# Substitutions in an antibody Fv against Brachyspira FcbC

A tyrosine on a helix near the C-terminus of FcbC, a predicted thioesterase from Brachyspira, lay against both chains of the starting antibody Fv. The site also took in a stretch rich in glutamate and lysine. All structures and outcomes described here were computed, so they are plausible predictions that no experiment has verified.

Target sequence: MAHVNKTEIRVIYADTDQMGVVYHSNYLRYFEIGRTELLRELGISYKDMEEKYDIMLPVKEAFVDYKISIRYDDVIVVYTSVEKLKNVSLKLKYEIRSKEDEKILYSTGYTLHPFVNKKGQIVKPDEYLYNIMAKGK

Starting design: VH: EVTLKESGPALVKPTQTLTLTCTFSGFGVDLSGMSAGWIRQPPGKALEWLANIYKRNNTIYNPSLKNRLTISKDTSKNQVVLTMTNMDPVDTATYYCARAHGWVFMVWGQGTMVTVSS VL: DIQMTQSPSSLSASVGDRVTITCLASEDIYMALAWYQQKPGKAPKLLIYAADLLKSGVPSRFSGSGSGTDYTLTISSLQPEDFATYYCQQGKSTPYTFGGGTKVEIK

The two are predicted to dock like this:
Amino acid sequence: MAHVNKTEIRVIYADTDQMGVVYHSNYLRYFEIGRTELLRELGISYKDMEEKYDIMLPVKEAFVDYKISIRYDDVIVVYTSVEKLKNVSLKLKYEIRSKEDEKILYSTGYTLHPFVNKKGQIVKPDEYLYNIMAKGK
Amino acid sequence: EVTLKESGPALVKPTQTLTLTCTFSGFGVDLSGMSAGWIRQPPGKALEWLANIYKRNNTIYNPSLKNRLTISKDTSKNQVVLTMTNMDPVDTATYYCARAHGWVFMVWGQGTMVTVSS
Amino acid sequence: DIQMTQSPSSLSASVGDRVTITCLASEDIYMALAWYQQKPGKAPKLLIYAADLLKSGVPSRFSGSGSGTDYTLTISSLQPEDFATYYCQQGKSTPYTFGGGTKVEIK
């Protein structure tokens, strides 16, 4: 069973359009919050990954399926998990649900991240870092 | 497979500067791609982290000792160097170097005992 | 500074016993925890990193668990060579701090 991180977010006006509905680009920001928290829960911060291991996670692919509109002041939970870990890439899976009623599914999606060093090269991470991320499988 | 060995003076007088050298050896050792740290242990007491240096040569120091510590690499000699100024008898300890992966100390040297007294 | 409190400070057990050592952090350290073994007169040796990952070559009787502020090192069947002092260490923020140690003695 893949490890699933659950991250709670209260939606603010800055996230919404004039109708109080979350603007489509903010779903990717919610995904980013979720994956950052997943990795931290597994034992690695983004800051340490870059500074101590020389690994960055740029987004190569992102996908969002918008199922139900999220509105101002909703409390949402981002469910984040590792879908696939390869030698040189990480694919993460996301679901966004209502805190008040978990059966309400606002969105699903994924992001795909190559492992890239400061020189811009695609590399396999240090064994210890790789094993930390593999805990999510 | 990497081995680490600390070297430097065993006895230092108060106020003097301590310089410790850690030599990395073993098959395929290339310090330019490695990270390292220093940890000390006073006799009969717990371990205390001092400093780390990473692949990018960025450094971090224990804030309580920051003004007294300098860590550097000499990659041509596969050596990591720790300098600690204004030594005091309370700094008497075994000093270890270690190969670091992030904040984790994978392989430790045998340690070198440093005594600070007049 | 993040304080690491180990308990017990010492314990005595028989070969074959299950031994549990706890480490409490003063704040959430997000699995950034390592366990080290140190025998008298020797350097520490890494056992476990990231709270529950076993270093290659360490016997499988050693395991780590926990999350948040509460972490545990377990030796499932104590062996004579496990006589040592055990230290936890957090890696969440500087200064990286160690626990006070737990001395394990074999009866």
């Amino acid at each position: 069973m893949a490890h699933v991180n659950k991250t709670e977010i209260r939606v603010i006006y800055a996230d919404t359009d004039q109708m109080g509905v979350v603007y489509h680009s903010n779903y990717l920001r919610y995904f980013e919050i979720g994956r950052t928290e997943l990795l931290r829960e597994l034992g690695i911060s983004y800051k340490d990954m870059e500074e101590k291991y020389d690994i960055m996670l740029p987004v190569k692919e992102a996908f969002v399926d918008y199922k139900i509109s999220i509105r101002y002041d909703d409390v949402i939970v981002v469910y984040t998990s590792v879908e696939k870990l390869k030698n040189v890439s990480l694919k993460l899976k996301y679901e966004i649900r209502s805190k008040e009623d978990e059966k309400i599914l606002y969105s699903t999606g994924y992001t795909l991240h190559p492992f890239v060093n400061k020189k811009g090269q695609i590399v396999k991470p240090d064994e210890y870092l790789y094993n930390i991320m593999a805990k999510g499988k | 497979e990497v081995t680490l060995k600390e070297s430097g003076p065993a006895l230092v007088k108060p106020t003097q500067t301590l310089t410790l050298t850690c030599t990395f050896s073993g098959f395929g050792v290339d310090l330019s791609g490695m990270s390292a740290g220093w940890i000390r242990q006073p006799p009969g007491k717990a371990l205390e982290w001092l400093a780390n240096i990473y692949k990018r040569n960025n450094t971090i120091y224990n804030p309580s000792l920051k003004n007294r510590l300098t860590i550097s690499k000499d990659t041509s000699k596969n050596q990591v160097v720790l300098t600690m100024t204004n030594m005091d008898p309370v700094d008497t300890a075994t000093y270890y170097c270690a190969r670091a992966h992030g904040w984790v100390f994978m392989v430790w040297g045998q340690g070198t005992m440093v005594t600070v007294s007049s | 500074d993040i304080q690491m409190t180990q308990s017990p400070s010492s314990l005595s057990a028989s070969v074959g016993d299950r031994v549990t050592i706890t480490c409490l952090a003063s704040e959430d350290i997000y699995m950034a925890l390592a366990w080290y073994q140190q025998k008298p007169g020797k350097a520490p040796k890494l056992l476990i990193y990231a709270a529950d990952l076993l270093k290659s070559g360490v016997p499988s009787r050693f395991s780590g668990s926990g999350s948040g502020t509460d972490y545990t090192l377990t030796i499932s069947s104590l062996q004579p060579e496990d006589f040592a002092t055990y230290y936890c260490q957090q890696g969440k923020s500087t200064p990286y701090t160690f626990g006070g140690g737990t001395k394990v003695e074999i009866k």

Residues are numbered sequentially along each chain. At the start, heavy-chain H101 and M106 and light-chain Y49 surrounded that tyrosine, target Y128. CDR-L2 followed the helix to target K135, while CDR-H2 faced target E51, K52 and D54. Each mutant was made from, and compared with, the best design so far, called the working design.

## Light-chain L53W

With light-chain L53W, predicted affinity fell far below that of the starting design. This CDR-L2 leucine had rested against target N131, I132 and K135, and the mutant could not be placed reliably on the target. The indole ring was probably too large for the space beside the helix.

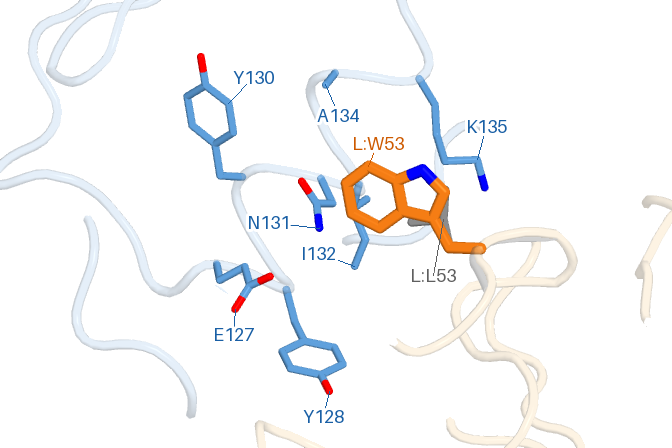
Light-chain L53W laid onto the earlier pose near target N131, I132 and K135, with the old side chain gray, the new one orange and target residues blue. The close-ups each come from a single predicted structure, whose polar contacts are dashed; the discussion ignores those that don't recur across predictions.

## Light-chain Y49N

When light-chain Y49N was applied, modelled binding dropped sharply. Although a framework residue, the tyrosine had packed against target Y128 and formed a hydrogen bond with target N131. The mutant had no dependable binding position. Asparagine can form hydrogen bonds too, but presumably lacked the reach and broad surface of the ring.

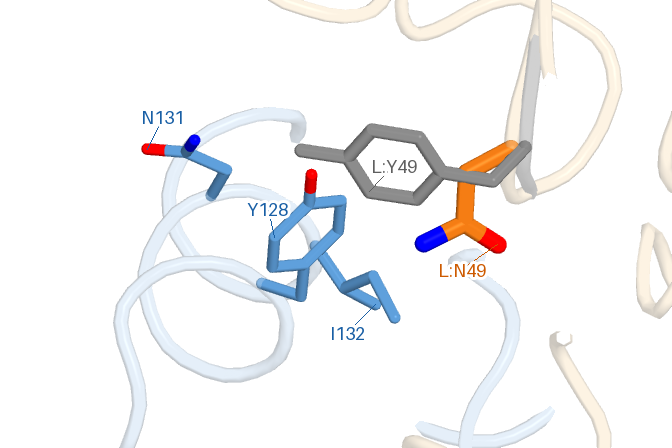
Light-chain Y49N laid onto the earlier pose, with target Y128, N131 and I132.

## Light-chain D52E

According to the model, light-chain D52E probably impaired recognition of the target severely. The CDR-L2 aspartate had formed a salt bridge with target K135, whereas the mutant gave no convincing complex. Glutamate keeps the charge and adds only a methylene group, which suggests that geometry mattered here as well as charge.

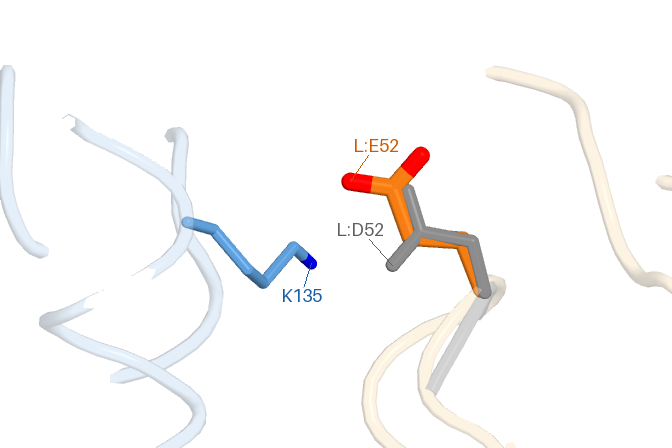
Light-chain D52E laid onto the earlier pose beside target K135.

## Light-chain D52S

There was reason to expect that light-chain D52S made binding weaker. Serine is short and polar but uncharged, so it could not replace the salt bridge to target K135, and the mutant's placement was uncertain. The penalty was milder than with glutamate, perhaps because a small side chain was easier to accommodate.

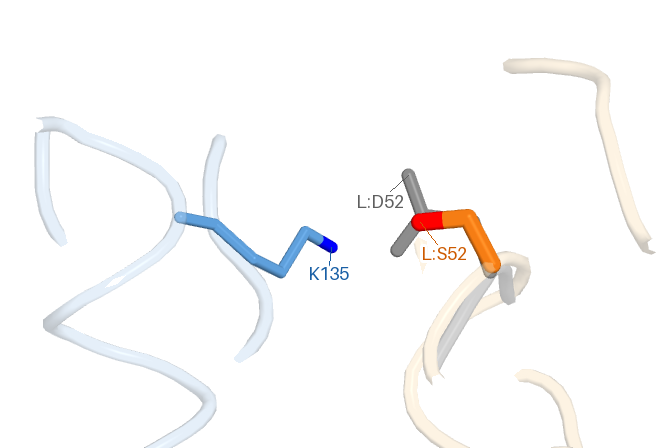
Light-chain D52S beside target K135.

## Heavy-chain G102F/light-chain D52F

After heavy-chain G102F/light-chain D52F, the complex was predicted to form far less readily. The CDR-H3 glycine had only grazed target K52 and Y53, while the aspartate had paired with target K135. No reliable arrangement emerged for the mutant. One phenylalanine may have crowded its loop and the other removed a charge, but their effects could not be separated.

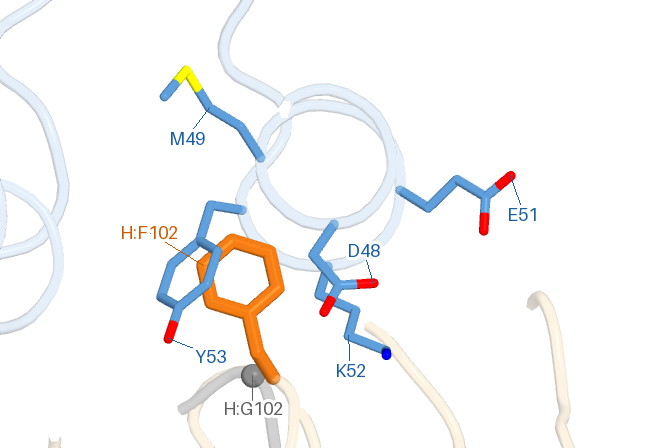
Heavy-chain G102F laid onto the earlier pose near target E51, K52 and Y53.

## Light-chain M31L

Light-chain M31L raised predicted affinity above that of the starting design. The CDR-L1 methionine had made glancing contact with target E41, L42, G43 and K135. Leucine brushed the same residues except G43, and a backbone hydrogen bond between heavy-chain H101 and target Y53 was lost. These contacts did not explain the gain, although a shorter, less flexible side chain may have suited this edge of the site. The mutant became the working design.

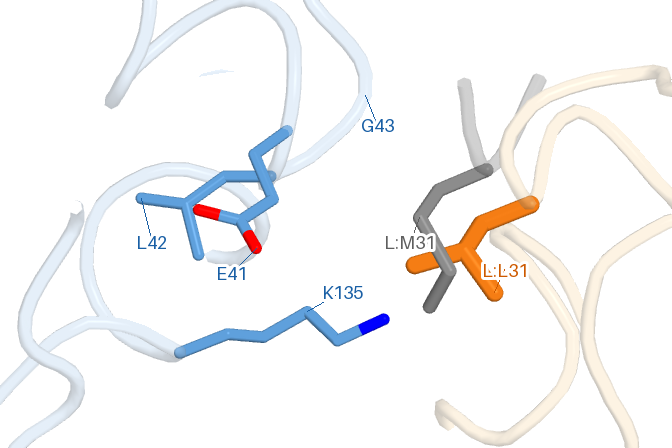
Light-chain M31L with target E41, L42, G43 and K135.

## Light-chain K55Q

When light-chain K55Q was added, computed binding stayed about level. The CDR-L2 lysine had made no lasting contact, whereas glutamine lay against target Y128 and formed a hydrogen bond with it. Heavy-chain H101 also regained its backbone bond to target Y53, and light-chain L31 settled against target L42. The extra contacts brought no clear advantage, and the substitution was not kept at this step.

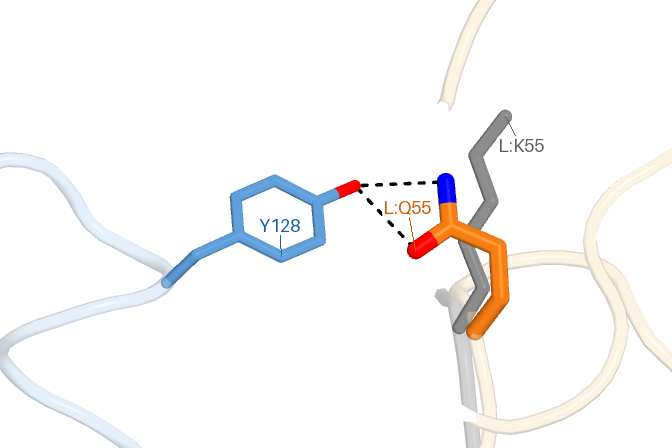
Light-chain K55Q beside target Y128.

## Light-chain Y49D

The model indicated that light-chain Y49D probably did great harm to recognition. The substitution removed the ring that met target Y128 and the hydroxyl suited to bonding with target N131, leaving no well-defined complex. Aspartate and asparagine had now fared similarly, which pointed to the missing tyrosine more than to the added charge.

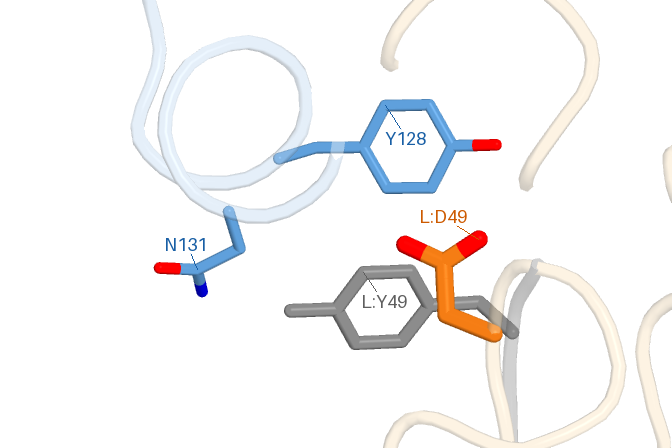
Light-chain Y49D laid onto the earlier pose, with target Y128 and N131.

## Heavy-chain Y54D/R56E

Heavy-chain Y54D/R56E was expected from the model to make binding much weaker. In CDR-H2, the tyrosine had lain against target K52, and the arginine against target D54 and K118. The mutant could not be positioned with confidence. Any relief of repulsion between the arginine and target K118 was probably outweighed by lost packing, or by two new carboxylates near target E50, E51 and D54. Neither substitution was tested alone.

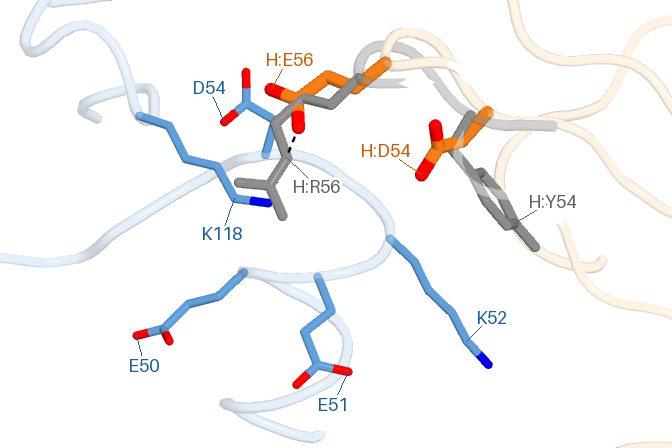
Heavy-chain Y54D/R56E with target E50, E51, K52, D54 and K118.

## Heavy-chain N58S/light-chain L31S

With heavy-chain N58S/light-chain L31S, the modelled complex formed far less readily. The CDR-H2 asparagine had formed a hydrogen bond with the backbone of target E51, while the leucine had only skimmed target E41, L42 and K135. The mutant's binding position was unresolved. Serine may have been too short to reach the target backbone, though either substitution could have contributed.

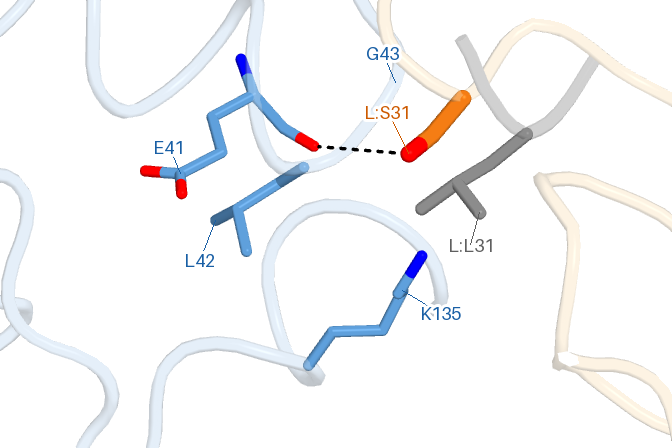
Light-chain L31S with target E41, L42, G43 and K135.

## Heavy-chain I60Y

Heavy-chain I60Y increased predicted affinity relative to the working design. This CDR-H2 isoleucine had not engaged the target consistently. Tyrosine formed a hydrogen bond with target E51 and packed against target K52, a natural pairing because its hydroxyl can bond to a glutamate while its ring lies along a lysine's methylene groups.

Nearby, heavy-chain K55 came to rest on target D54, and heavy-chain R56 gained packing against target E50 and a hydrogen bond to its backbone. The longer side chain may therefore have helped seat the whole loop. It joined light-chain M31L in the working design.

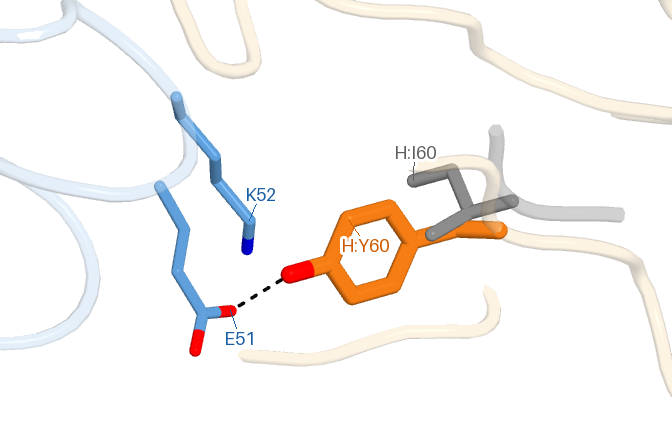
Heavy-chain I60Y with target E51 and K52.

## Light-chain L31Y

When light-chain L31Y was applied, predicted binding went down. Leucine had lightly touched target E41 and K135, and tyrosine pressed more fully against E41. Across the interface, however, heavy-chain K55 lost its contact with target D54, and heavy-chain R56 its bond to the backbone of target E50. Bulk at this edge may have nudged CDR-H2 out of place, and leucine was retained.

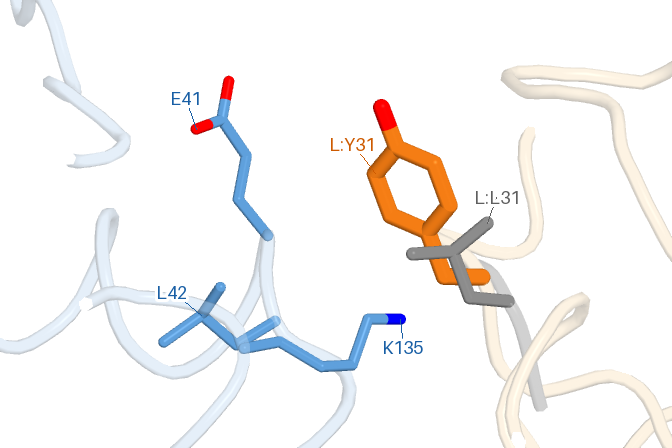
Light-chain L31Y with target E41, L42 and K135.

## Light-chain L53M

By the model's account, light-chain L53M probably impaired recognition. Methionine kept the leucine's contacts with target N131 and K135 but not with I132, and light-chain L46 no longer packed against target Y128. A branched, compact side chain may have fitted the helix better than either flexible methionine or bulky tryptophan. The working design was unchanged.

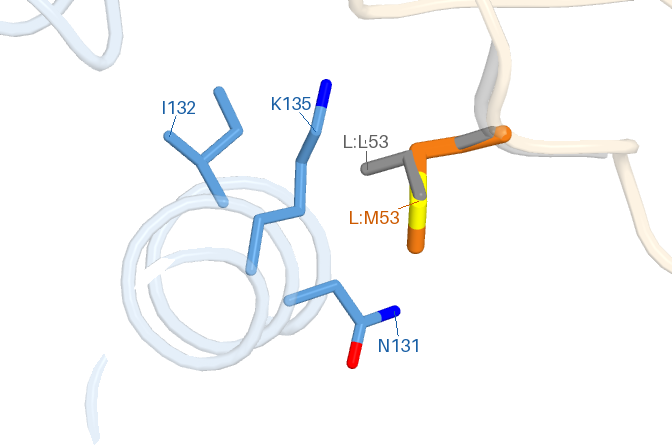
Light-chain L53M with target N131, I132 and K135.

## Heavy-chain M106S/light-chain K55Q

There was reason to expect that heavy-chain M106S/light-chain K55Q made binding much stronger. In CDR-H3, serine still packed against target Y128, as methionine had. The light-chain lysine had scarcely reached that ring, whereas glutamine lay against it and formed a hydrogen bond with the residue. Light-chain L46 lost its packing with target Y128, and light-chain L53 with target I132, so neither contact appeared essential.

Light-chain K55Q alone had made little difference in an earlier working design. The smaller serine may have let the target tyrosine settle more favorably against glutamine, but heavy-chain M106S was never tested alone, and heavy-chain I60Y had been added in the meantime. Both substitutions were carried forward.

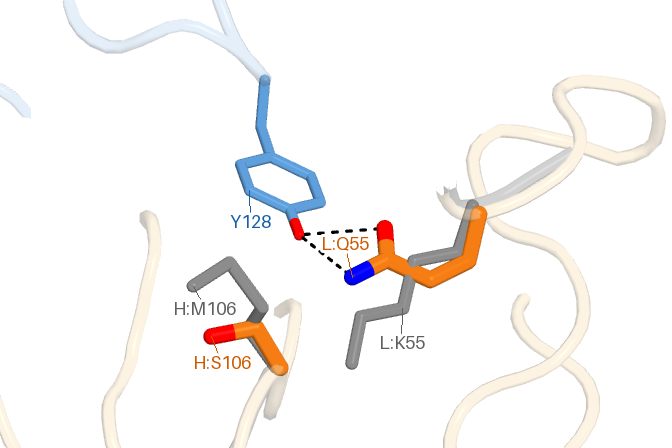
Heavy-chain M106S/light-chain K55Q with target Y128.

## Light-chain L31G

After light-chain L31G, the complex was predicted to form about as readily as before. Leucine had made marginal contact with target E41, L42 and K135, and glycine made none that persisted. Leucine's earlier advantage may thus have come mainly from removing methionine. The working design kept leucine.

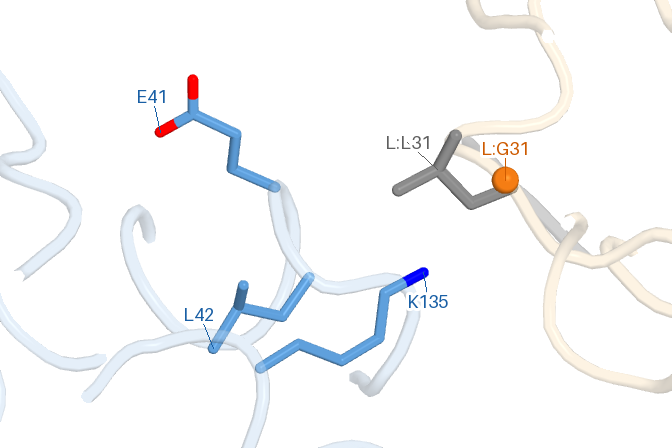
Light-chain L31G with target E41, L42 and K135.

## Light-chain D52R

Light-chain D52R lowered predicted affinity far below that of the working design. The salt bridge to target K135 disappeared, and arginine found no stable partner. The antibody shifted on the target, parting heavy-chain K55 from target D54 and costing heavy-chain R56 its packing against target E50. Both the length of arginine and its repulsion of the target lysine were likely causes.

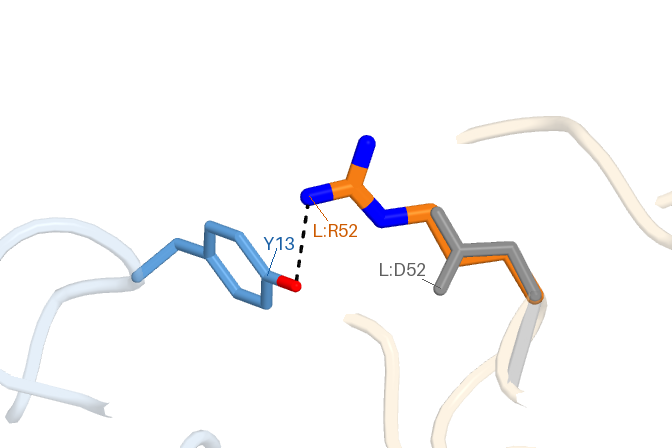
Light-chain D52R with target Y13, the old binder laid onto the new pose.

## Heavy-chain A100L

When heavy-chain A100L was applied, modelled binding stayed roughly flat. Neither alanine nor leucine at this CDR-H3 position held a contact with the target, which probably explains the tolerance. Heavy-chain R56 lost its packing against target E50 without evident cost. Alanine was retained.

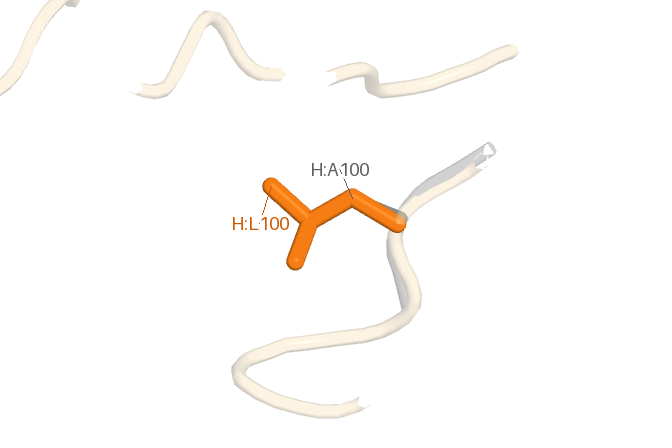
Heavy-chain A100L, with no target residue close enough to be drawn.

## The final design

The best design overall carried heavy-chain I60Y/M106S and light-chain M31L/K55Q. It was predicted to bind far better than the starting design, and its interface was modelled with confidence.

Final sequence: VH: EVTLKESGPALVKPTQTLTLTCTFSGFGVDLSGMSAGWIRQPPGKALEWLANIYKRNNTYYNPSLKNRLTISKDTSKNQVVLTMTNMDPVDTATYYCARAHGWVFSVWGQGTMVTVSS VL: DIQMTQSPSSLSASVGDRVTITCLASEDIYLALAWYQQKPGKAPKLLIYAADLLQSGVPSRFSGSGSGTDYTLTISSLQPEDFATYYCQQGKSTPYTFGGGTKVEIK

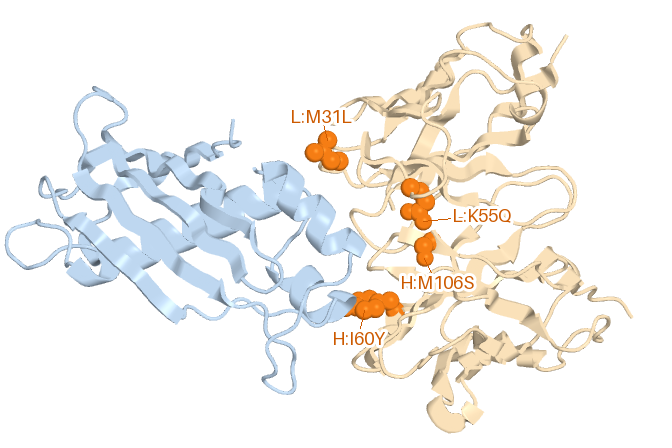
The final complex, with the target pale blue, the binder pale orange and the side chains that differ from the start as orange spheres.

## What this target wants from a binder

Around target Y128, the predictions favored aromatic packing combined with neutral polar side chains. Light-chain Y49 met both that ring and target N131, while heavy-chain H101 met the ring and bonded to target D126. Heavy-chain S106 and light-chain Q55 were favored as a pair. Further along the helix, the preferred residues were a leucine at light-chain position 53 and, opposite target K135, an aspartate at light-chain position 52.

Along target E50 to D54, the favored CDR-H2 offered tyrosines at heavy-chain positions 54 and 60 against target K52, basic residues at 55 and 56 beside target D54, and an asparagine at 58 bonded to the backbone of target E51.

The predictions argued against replacing light-chain Y49 or D52, even with glutamate at the latter, against large rings at light-chain positions 31 and 53, and against an acidic pair at heavy-chain positions 54 and 56. Glycine at light-chain position 31 and leucine at heavy-chain position 100 were tolerated but offered no predicted gain.